The starting design was a 72-residue helical minibinder directed against a YD repeat-containing protein from Pseudomonas sp. NFR16.

Target sequence, possibly a single domain of the protein: MQQDWLRDPEDPTTVTALRLTTHTHYDDWGQTSLSVTPDGVESHTEHNPINLSVKSWQQNGALKGPHTVTHHNAAGSAIMEQLYDAEGGLIRARKWQRDGLDRVTRTTLQVPGQVDRVTSVQLDAYGRIVEQRLADDTVVNWTFAAHSDDNHPETIAVTASLVTLAS

Starting binder sequence: SILRDYQGALEYDGGAETTRQAARAAERGDYEAAIEYLRELLEEARADKNKREMIDIIEDIIDELEAELEAQ

Predicted structure:
């Protein structure tokens, strides 16, 4: 993005057009590799098509921020994301397990020093969620009408441990 | 398969040669060899706190391959 409304110092009667632009660079495969904001913050993206990974970070001068590595399956969907601090220590990881139709069936969040947080779903033949298990072992169930193929459930039930809640 | 999906992530995380050996063994149906290679990766992940996120993935792959081996 660029703005050209500022006064031109070479023409004292004209507002100089100082460029407030974002600069974008591309890698050898035509994908964005660097974007620089007008205030000089660099957004880096590094693609590895062999390992199906993308590394990204922000940098201001010599100061590098944390970086993210995202791994993909062959369909191009994310299956894991790792966040690292500036010293290369792992801050957290997210995972997406998928079925044969590339739909997410399990999400895992891992933070060092914490118990893993896992959420999972079960799908019916129409791709509707019929059960979701949350990280605290809460279970949500959706019941659809027999032979129905729409996304309007008849009931939603929530179970937390031995406590059953109706939607 | 889980191995096919995560092969790139395992190779990125510093186990590239061992991961490729496991993948080649699995492709030829030698699930015992593939499991042995994955157990090497698992020991490495358990010893390195910065590879903690790989432990459950490697365990899931081994479970999948053990099921394939039993089905042979």
């Amino acid at each position: 993005m660029q703005q050209d409304w500022l006064r031109d110092p070479e023409d004292p009667t004209t507002v100089t057009a100082l460029r407030l632009t974002t600069h974008t660079h591309y890698d050898d495969w035509g994908q964005t590799s660097l974007s620089v904001t007008p205030d000089g913050v660099e957004s880096h993206t590094e693609h590895n098509p062999i390992n199906l990974s993308v590394k990204s970070w922000q940098q201001n001068g010599a100061l590098k921020g944390p970086h993210t590595v995202t791994h993909h399956n062959a369909a191009g969907s994310a299956i894991m994301e790792q966040l690292y601090d500036a010293e290369g220590g792992l801050i957290r990881a997210r995972k997406w397990q998928r079925d044969g139709l590339d739909r997410v069936t399990r999400t895992t969040l891992q933070v060092p020093g914490q118990v893993d947080r896992v959420t999972s779903v079960q799908l019916d033949a129409y791709g509707r969620i019929v059960e979701q298990r949350l990280a605290d072992d809460t279970v949500v169930n959706w019941t659809f009408a027999a032979h129905s193929d729409d996304n309007h459930p008849e009931t939603i039930a929530v179970t937390a441990s031995l406590v059953t809640l109706a939607s | 398969s889980i191995l096919r999906d995560y092969q790139g992530a395992l190779e990125y995380d510093g186990g590239a040669e061992t991961t490729r050996q496991a993948a080649r063994a699995a492709e030829r149906g030698d699930y015992e060899a593939a499991i042995e290679y994955l157990r090497e990766l698992l020991e490495e992940a358990r010893a390195d706190k910065n590879k903690r996120e790989m432990i459950d993935i490697i365990e899931d792959i081994i479970d999948e391959l053990e099921a394939e081996l039993e089905a042979q």

The binder laid helices 1 and 4 against the target's strands. On helix 1, Tyr6 packed against target Ile79 and hydrogen-bonded to its backbone, Ala9 rested on target His71, and Tyr12 covered target Val69 and His71. On helix 4, Met54 and Ile57 met target Met80, while Arg52, Glu53, Asp56 and Asp60 made polar contacts with target Asp116, Gln82, Lys95 and Gln97, respectively. All structures and binding effects described here were computed, and are presumably fair estimates rather than measurements.

## Round 1: position 8

Swapping binder Gly8 to Thr was predicted to leave the target held far more weakly than by the starting design, the first incumbent. Gly8, on helix 1, had only grazed target Asn51 and His71, and the variant could not be placed reliably. A branched side chain may not have fitted so near the target.

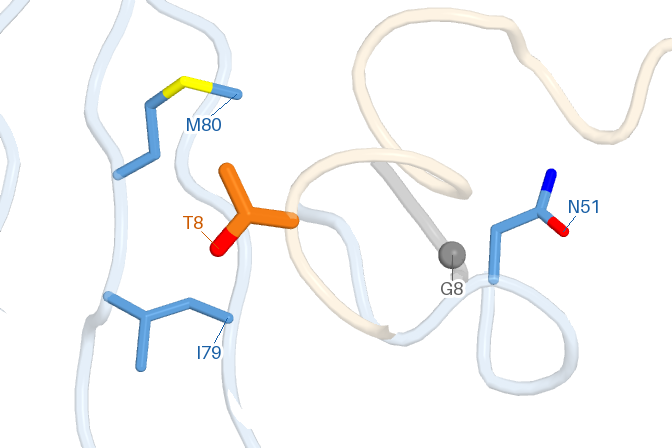
Gly8 to Thr, overlaid on the earlier pose, with the old residue gray, the new one orange, and target Asn51, Ile79 and Met80 blue. Only one of the repeated predictions is pictured each time, with dashes for its possible hydrogen bonds; the text goes by what most predictions agree on, which may be fewer bonds.

## Round 2: position 12

Following binder Tyr12 to Lys, predicted affinity fell far below the incumbent's. The ring had lain over target Val69 and His71, and no dependable pose emerged without it. A flexible, charged chain was probably a poor substitute for that flat packing surface.

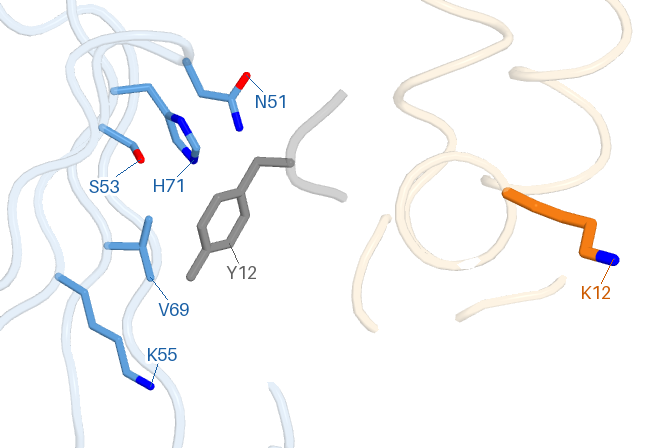
Tyr12 to Lys, overlaid on the earlier pose, near target Lys55, Val69 and His71.

## Round 3: position 6

In modelled binding, the Tyr6 to Val variant underperformed the incumbent by a wide margin. Its position on the target was uncertain. Valine, though hydrophobic, is short and lacks a hydroxyl, so it presumably could not reproduce tyrosine's packing and hydrogen bond at target Ile79.

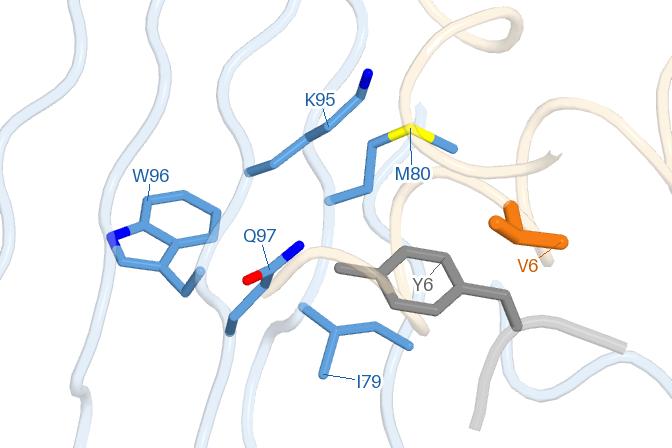
Tyr6 to Val, overlaid on the earlier pose, near target Ile79, Lys95 and Trp96.

## Round 4: position 9

Ala9 to Tyr yielded a binder expected to grip the target far less firmly than the incumbent. The alanine methyl had sat directly on target His71, whereas the variant found no convincing fit. A large ring there may have pushed helix 1 off the strands.

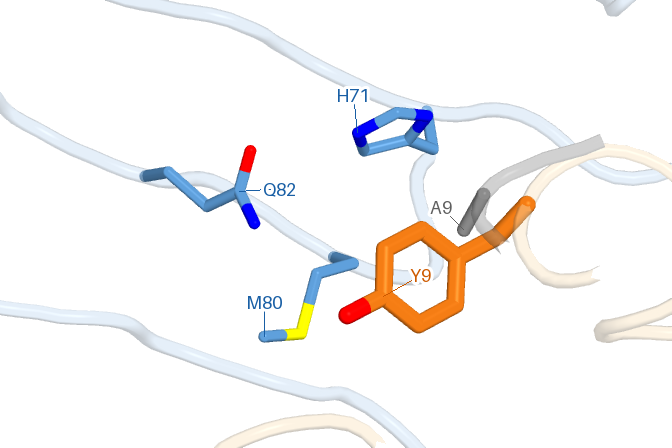
Ala9 to Tyr, with target His71, Met80 and Gln82.

## Round 5: position 8

For binder Gly8 to Asn, the computed verdict was much worsened binding. Asparagine could in principle hydrogen-bond to target Asn51 or His71, which glycine had skimmed, but no reliable complex was obtained. Together with the threonine result, this suggested a lack of room.

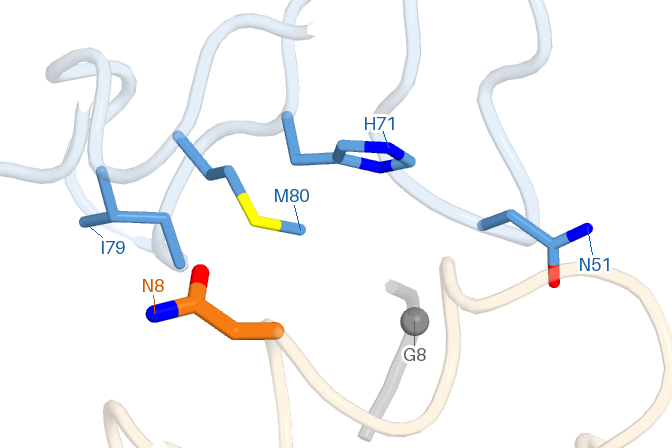
Gly8 to Asn, overlaid on the earlier pose, near target Asn51, His71 and Ile79.

## Round 6: position 54

The Met54 to Ser variant showed far poorer predicted binding than the incumbent. Binder Met54 had leaned from helix 4 onto target Met80, and with serine the docking became uncertain. A small polar group probably left that hydrophobic surface uncovered.

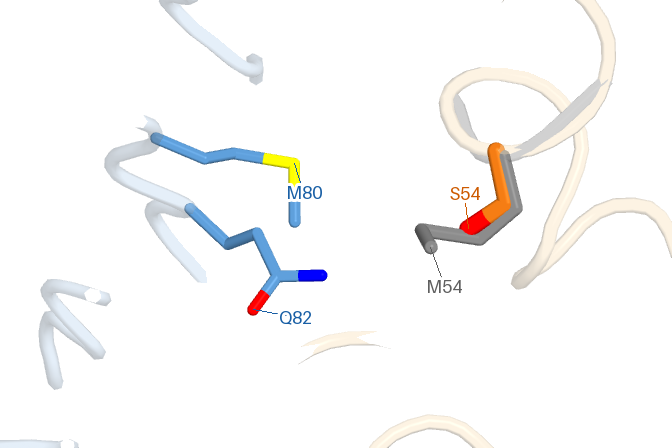
Met54 to Ser, overlaid on the earlier pose, near target Met80 and Gln82.

## Round 7: position 5

With binder Asp5 to Leu, the target was expected to be held far more weakly. The helix 1 aspartate had only brushed target His72, Asn73 and Ile79, and the variant had no trustworthy placement. Such light contacts did not explain so large a loss.

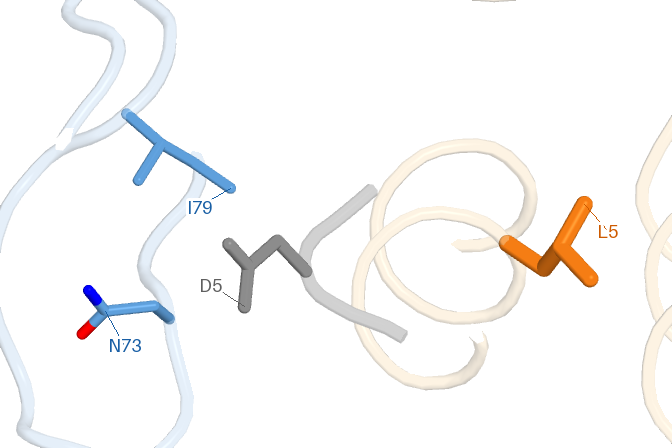
Asp5 to Leu, overlaid on the earlier pose, near target Asn73 and Ile79.

## Round 8: positions 5 and 11

After the paired binder swaps Asp5 to Glu and Glu11 to Lys, computed affinity decreased sharply, and the starting design remained the incumbent. Both helix 1 residues had been peripheral, with Glu11 just reaching target Asn51. One swap lengthened an acid and the other reversed a charge, but this round alone could not assign blame, and the pose was unresolved.

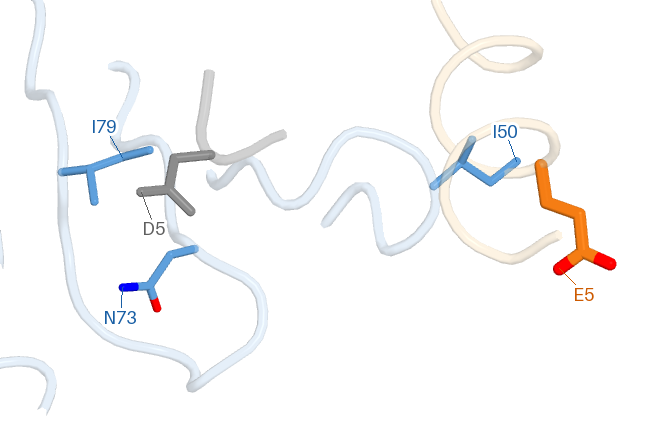
Asp5 to Glu, overlaid on the earlier pose, near target Ile50, Asn73 and Ile79.

## Round 9: position 5

With Asp5 to Glu alone, predicted binding roughly paralleled the incumbent's, and the swap was not kept. The longer side chain retained the charge and settled against target Ile79 without evident benefit. This implicated Glu11 to Lys in the previous loss, at least alongside Glu5, perhaps through its charge reversal.

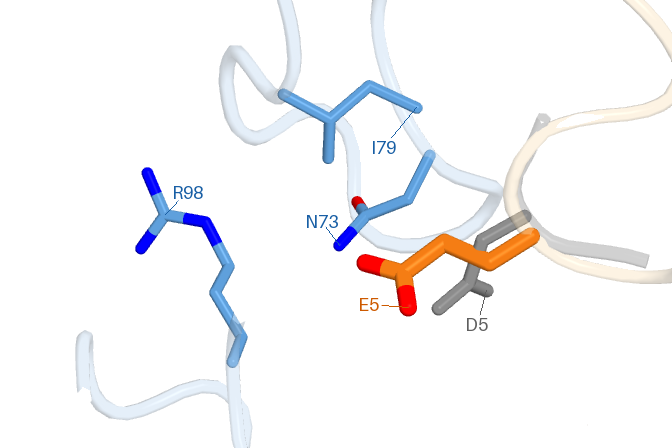
Asp5 to Glu, with target Asn73, Ile79 and Arg98.

## Round 10: position 53

Glu53 to Met yielded a binder predicted to grip the target more firmly, and it became the incumbent. On helix 4, glutamate had hydrogen-bonded to target Gln82, lain against Leu90 and Ala93, and made a backbone hydrogen bond to Lys95. Methionine instead nestled among target Met80, Ala93, Arg94, Lys95, Thr108 and Gln110, with a backbone hydrogen bond to Gln110.

Binder Tyr6 and Arg52 also gained packing on target Lys95 and Gln110, respectively, while binder Asp56 lost its salt bridge to Lys95. A flexible nonpolar chain apparently suited the carbon-rich parts of this patch well enough to outweigh the lost polar contacts.

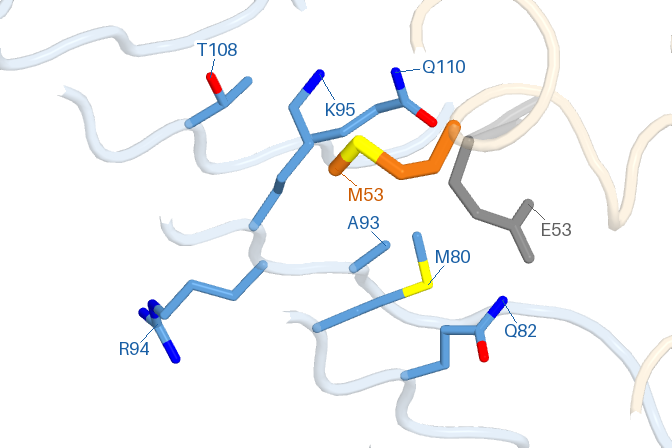
Glu53 to Met, with target Met80, Ala93, Lys95, Thr108 and Gln110.

## Round 11: positions 52 and 53

For binder Arg52 to Gln together with Met53 to Trp, the modelled verdict was greatly worsened binding. Arg52 had packed against target Gln110, hydrogen-bonded to the Val111 backbone and formed a salt bridge with Asp116. The variant lacked a credible pose, which could have reflected the missing charge, an oversized ring in methionine's niche, or both.

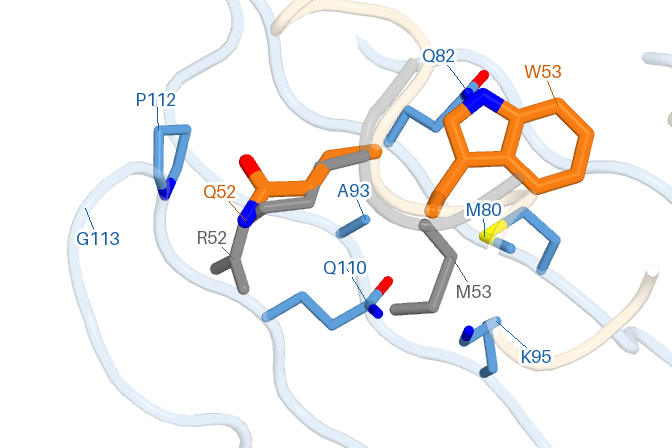
Arg52 to Gln and Met53 to Trp, with target Met80, Ala93, Lys95 and Gln110.

## Round 12: position 2

The Ile2 to Leu variant showed essentially unchanged predicted binding and was not carried forward. Neither side chain made lasting contact with the target from this end of helix 1. Binder Tyr6 lost its hydrogen bond to the target's Ile79 backbone and its packing on Lys95, seemingly at little cost.

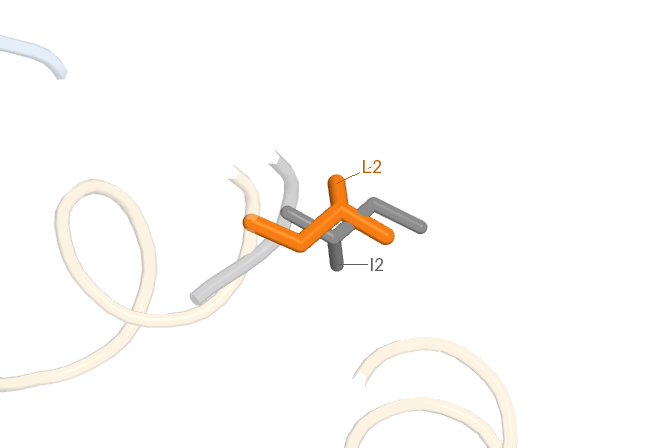
Ile2 to Leu, with no target residue near enough to be drawn.

## Round 13: position 54

With binder Met54 to Leu, the target was predicted to be held more tightly, and the swap joined Met53 in the incumbent. Leucine kept the contact with target Met80, while binder Tyr12 gained packing on target Ser53 and binder Asp13 a hydrogen bond to target Gln82. Unlike serine, leucine preserved hydrophobic bulk, and its less flexible shape may have helped helix 1 seat itself.

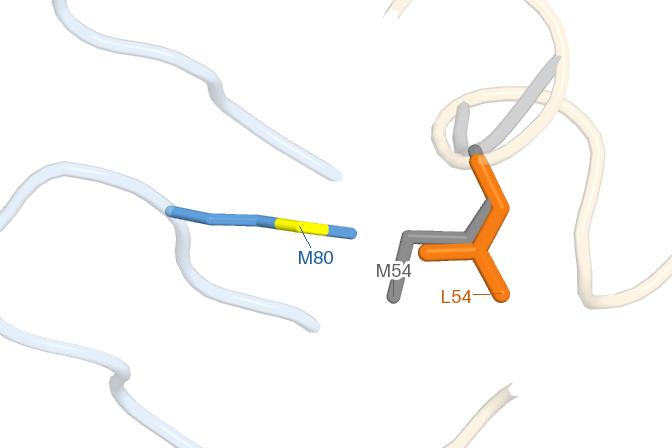
Met54 to Leu, with target Met80.

## Round 14: position 53

Following binder Met53 to Tyr, modelled affinity dropped steeply relative to the incumbent. Methionine's snug fit around target Ala93 and Lys95 gave way to an ill-defined complex. The site probably could not accommodate a rigid aromatic ring, consistent with the earlier variant containing tryptophan.

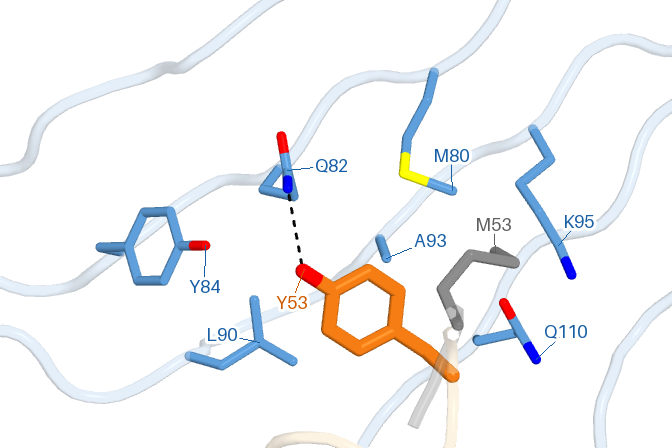
Met53 to Tyr, with target Met80, Tyr84, Leu90, Ala93 and Lys95.

## Round 15: positions 12 and 50

The variant combining Tyr12 to Phe and Asn50 to Ser greatly underperformed the incumbent in predicted binding. Phenylalanine still covered target Val69 and His71 but no longer reached Ser53. In a binder loop, Asn50 had hydrogen-bonded to the backbone of target Gly88 and Leu90 and rested against Leu90, whereas the shorter serine made no persistent contact.

Elsewhere, binder Tyr6 lost its hydrogen bond to target Ile79 and its packing on Lys95, and binder Arg52 lost a hydrogen bond to the target's Gln114 backbone. Target Lys95 gained a backbone hydrogen bond from binder Met53 and a salt bridge with Asp56, evidently without compensating. The detached loop residue was a plausible cause, but neither swap was tested alone.

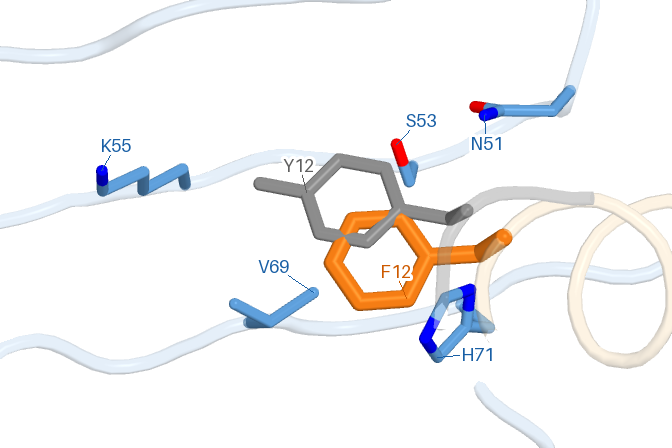
Tyr12 to Phe, with target Asn51, Ser53, Val69 and His71.

## Round 16: positions 47 and 57

Ala47 to Gly with Ile57 to Leu yielded a binder expected to grip more firmly than the incumbent, and both swaps were kept. Loop position 47 had no stable target contact before or after, and on helix 4, Leu57 only grazed target Met80 and Lys95, where isoleucine had packed. Binder Tyr6 also lost its hydrogen bond to target Ile79. These contacts did not explain the gain, and neither swap could be credited separately.

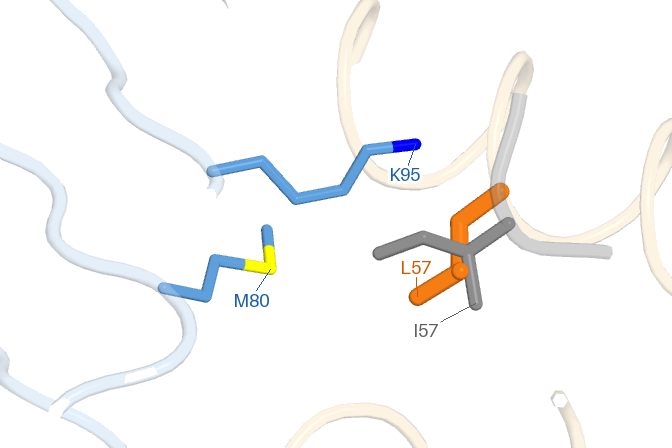
Ile57 to Leu, with target Met80 and Lys95.

## The resulting design and the target's preferences

The best design came from round 16 and carried Ala47 to Gly, Glu53 to Met, Met54 to Leu and Ile57 to Leu. It was predicted to bind far better than the start, with a confidently modelled interface.

Final binder sequence: SILRDYQGALEYDGGAETTRQAARAAERGDYEAAIEYLRELLEEARGDKNKRMLIDLIEDIIDELEAELEAQ

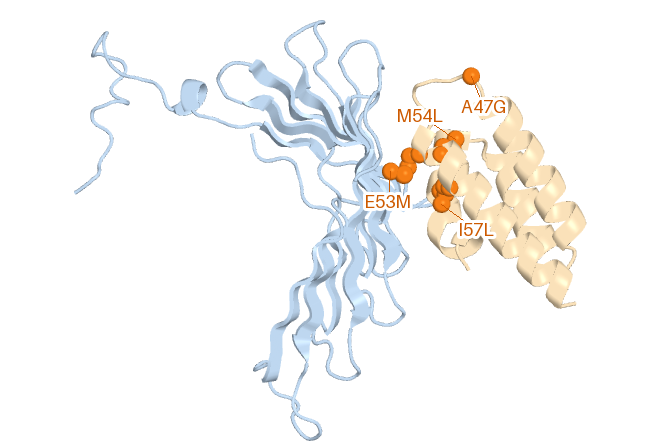
The final complex, with the target pale blue, the binder pale orange and side chains differing from the start as orange spheres.

On helix 1, the predictions favored tyrosines flanking small residues at positions 8 and 9. In the final complex, Tyr6 lay against target Ile79 and Lys95 and hydrogen-bonded to the Trp96 backbone, Ala9 rested on target His71, and Tyr12 covered target Asn51, Ser53, Val69 and His71. On helix 4, they favored nonaromatic hydrophobic side chains, with methionine at position 53 reaching from target Met80 to Gln110 and leucine at position 54 against Met80.

Polar contacts surrounded this core, although none was tested in isolation. Binder Asp13 hydrogen-bonded to target His71 and Gln82, Asn50 to the target's Gly88 and Leu90 backbone, and Asp56 to target Gln110, while Arg52 and Asp60 formed salt bridges with target Asp116 and Lys95, respectively. The predictions argued against added bulk at binder positions 8 and 9, loss of the ring at 6 or 12, an aromatic residue at 53, a small polar one at 54, leucine in place of the acid at 5 and, less certainly, a positive charge at 11.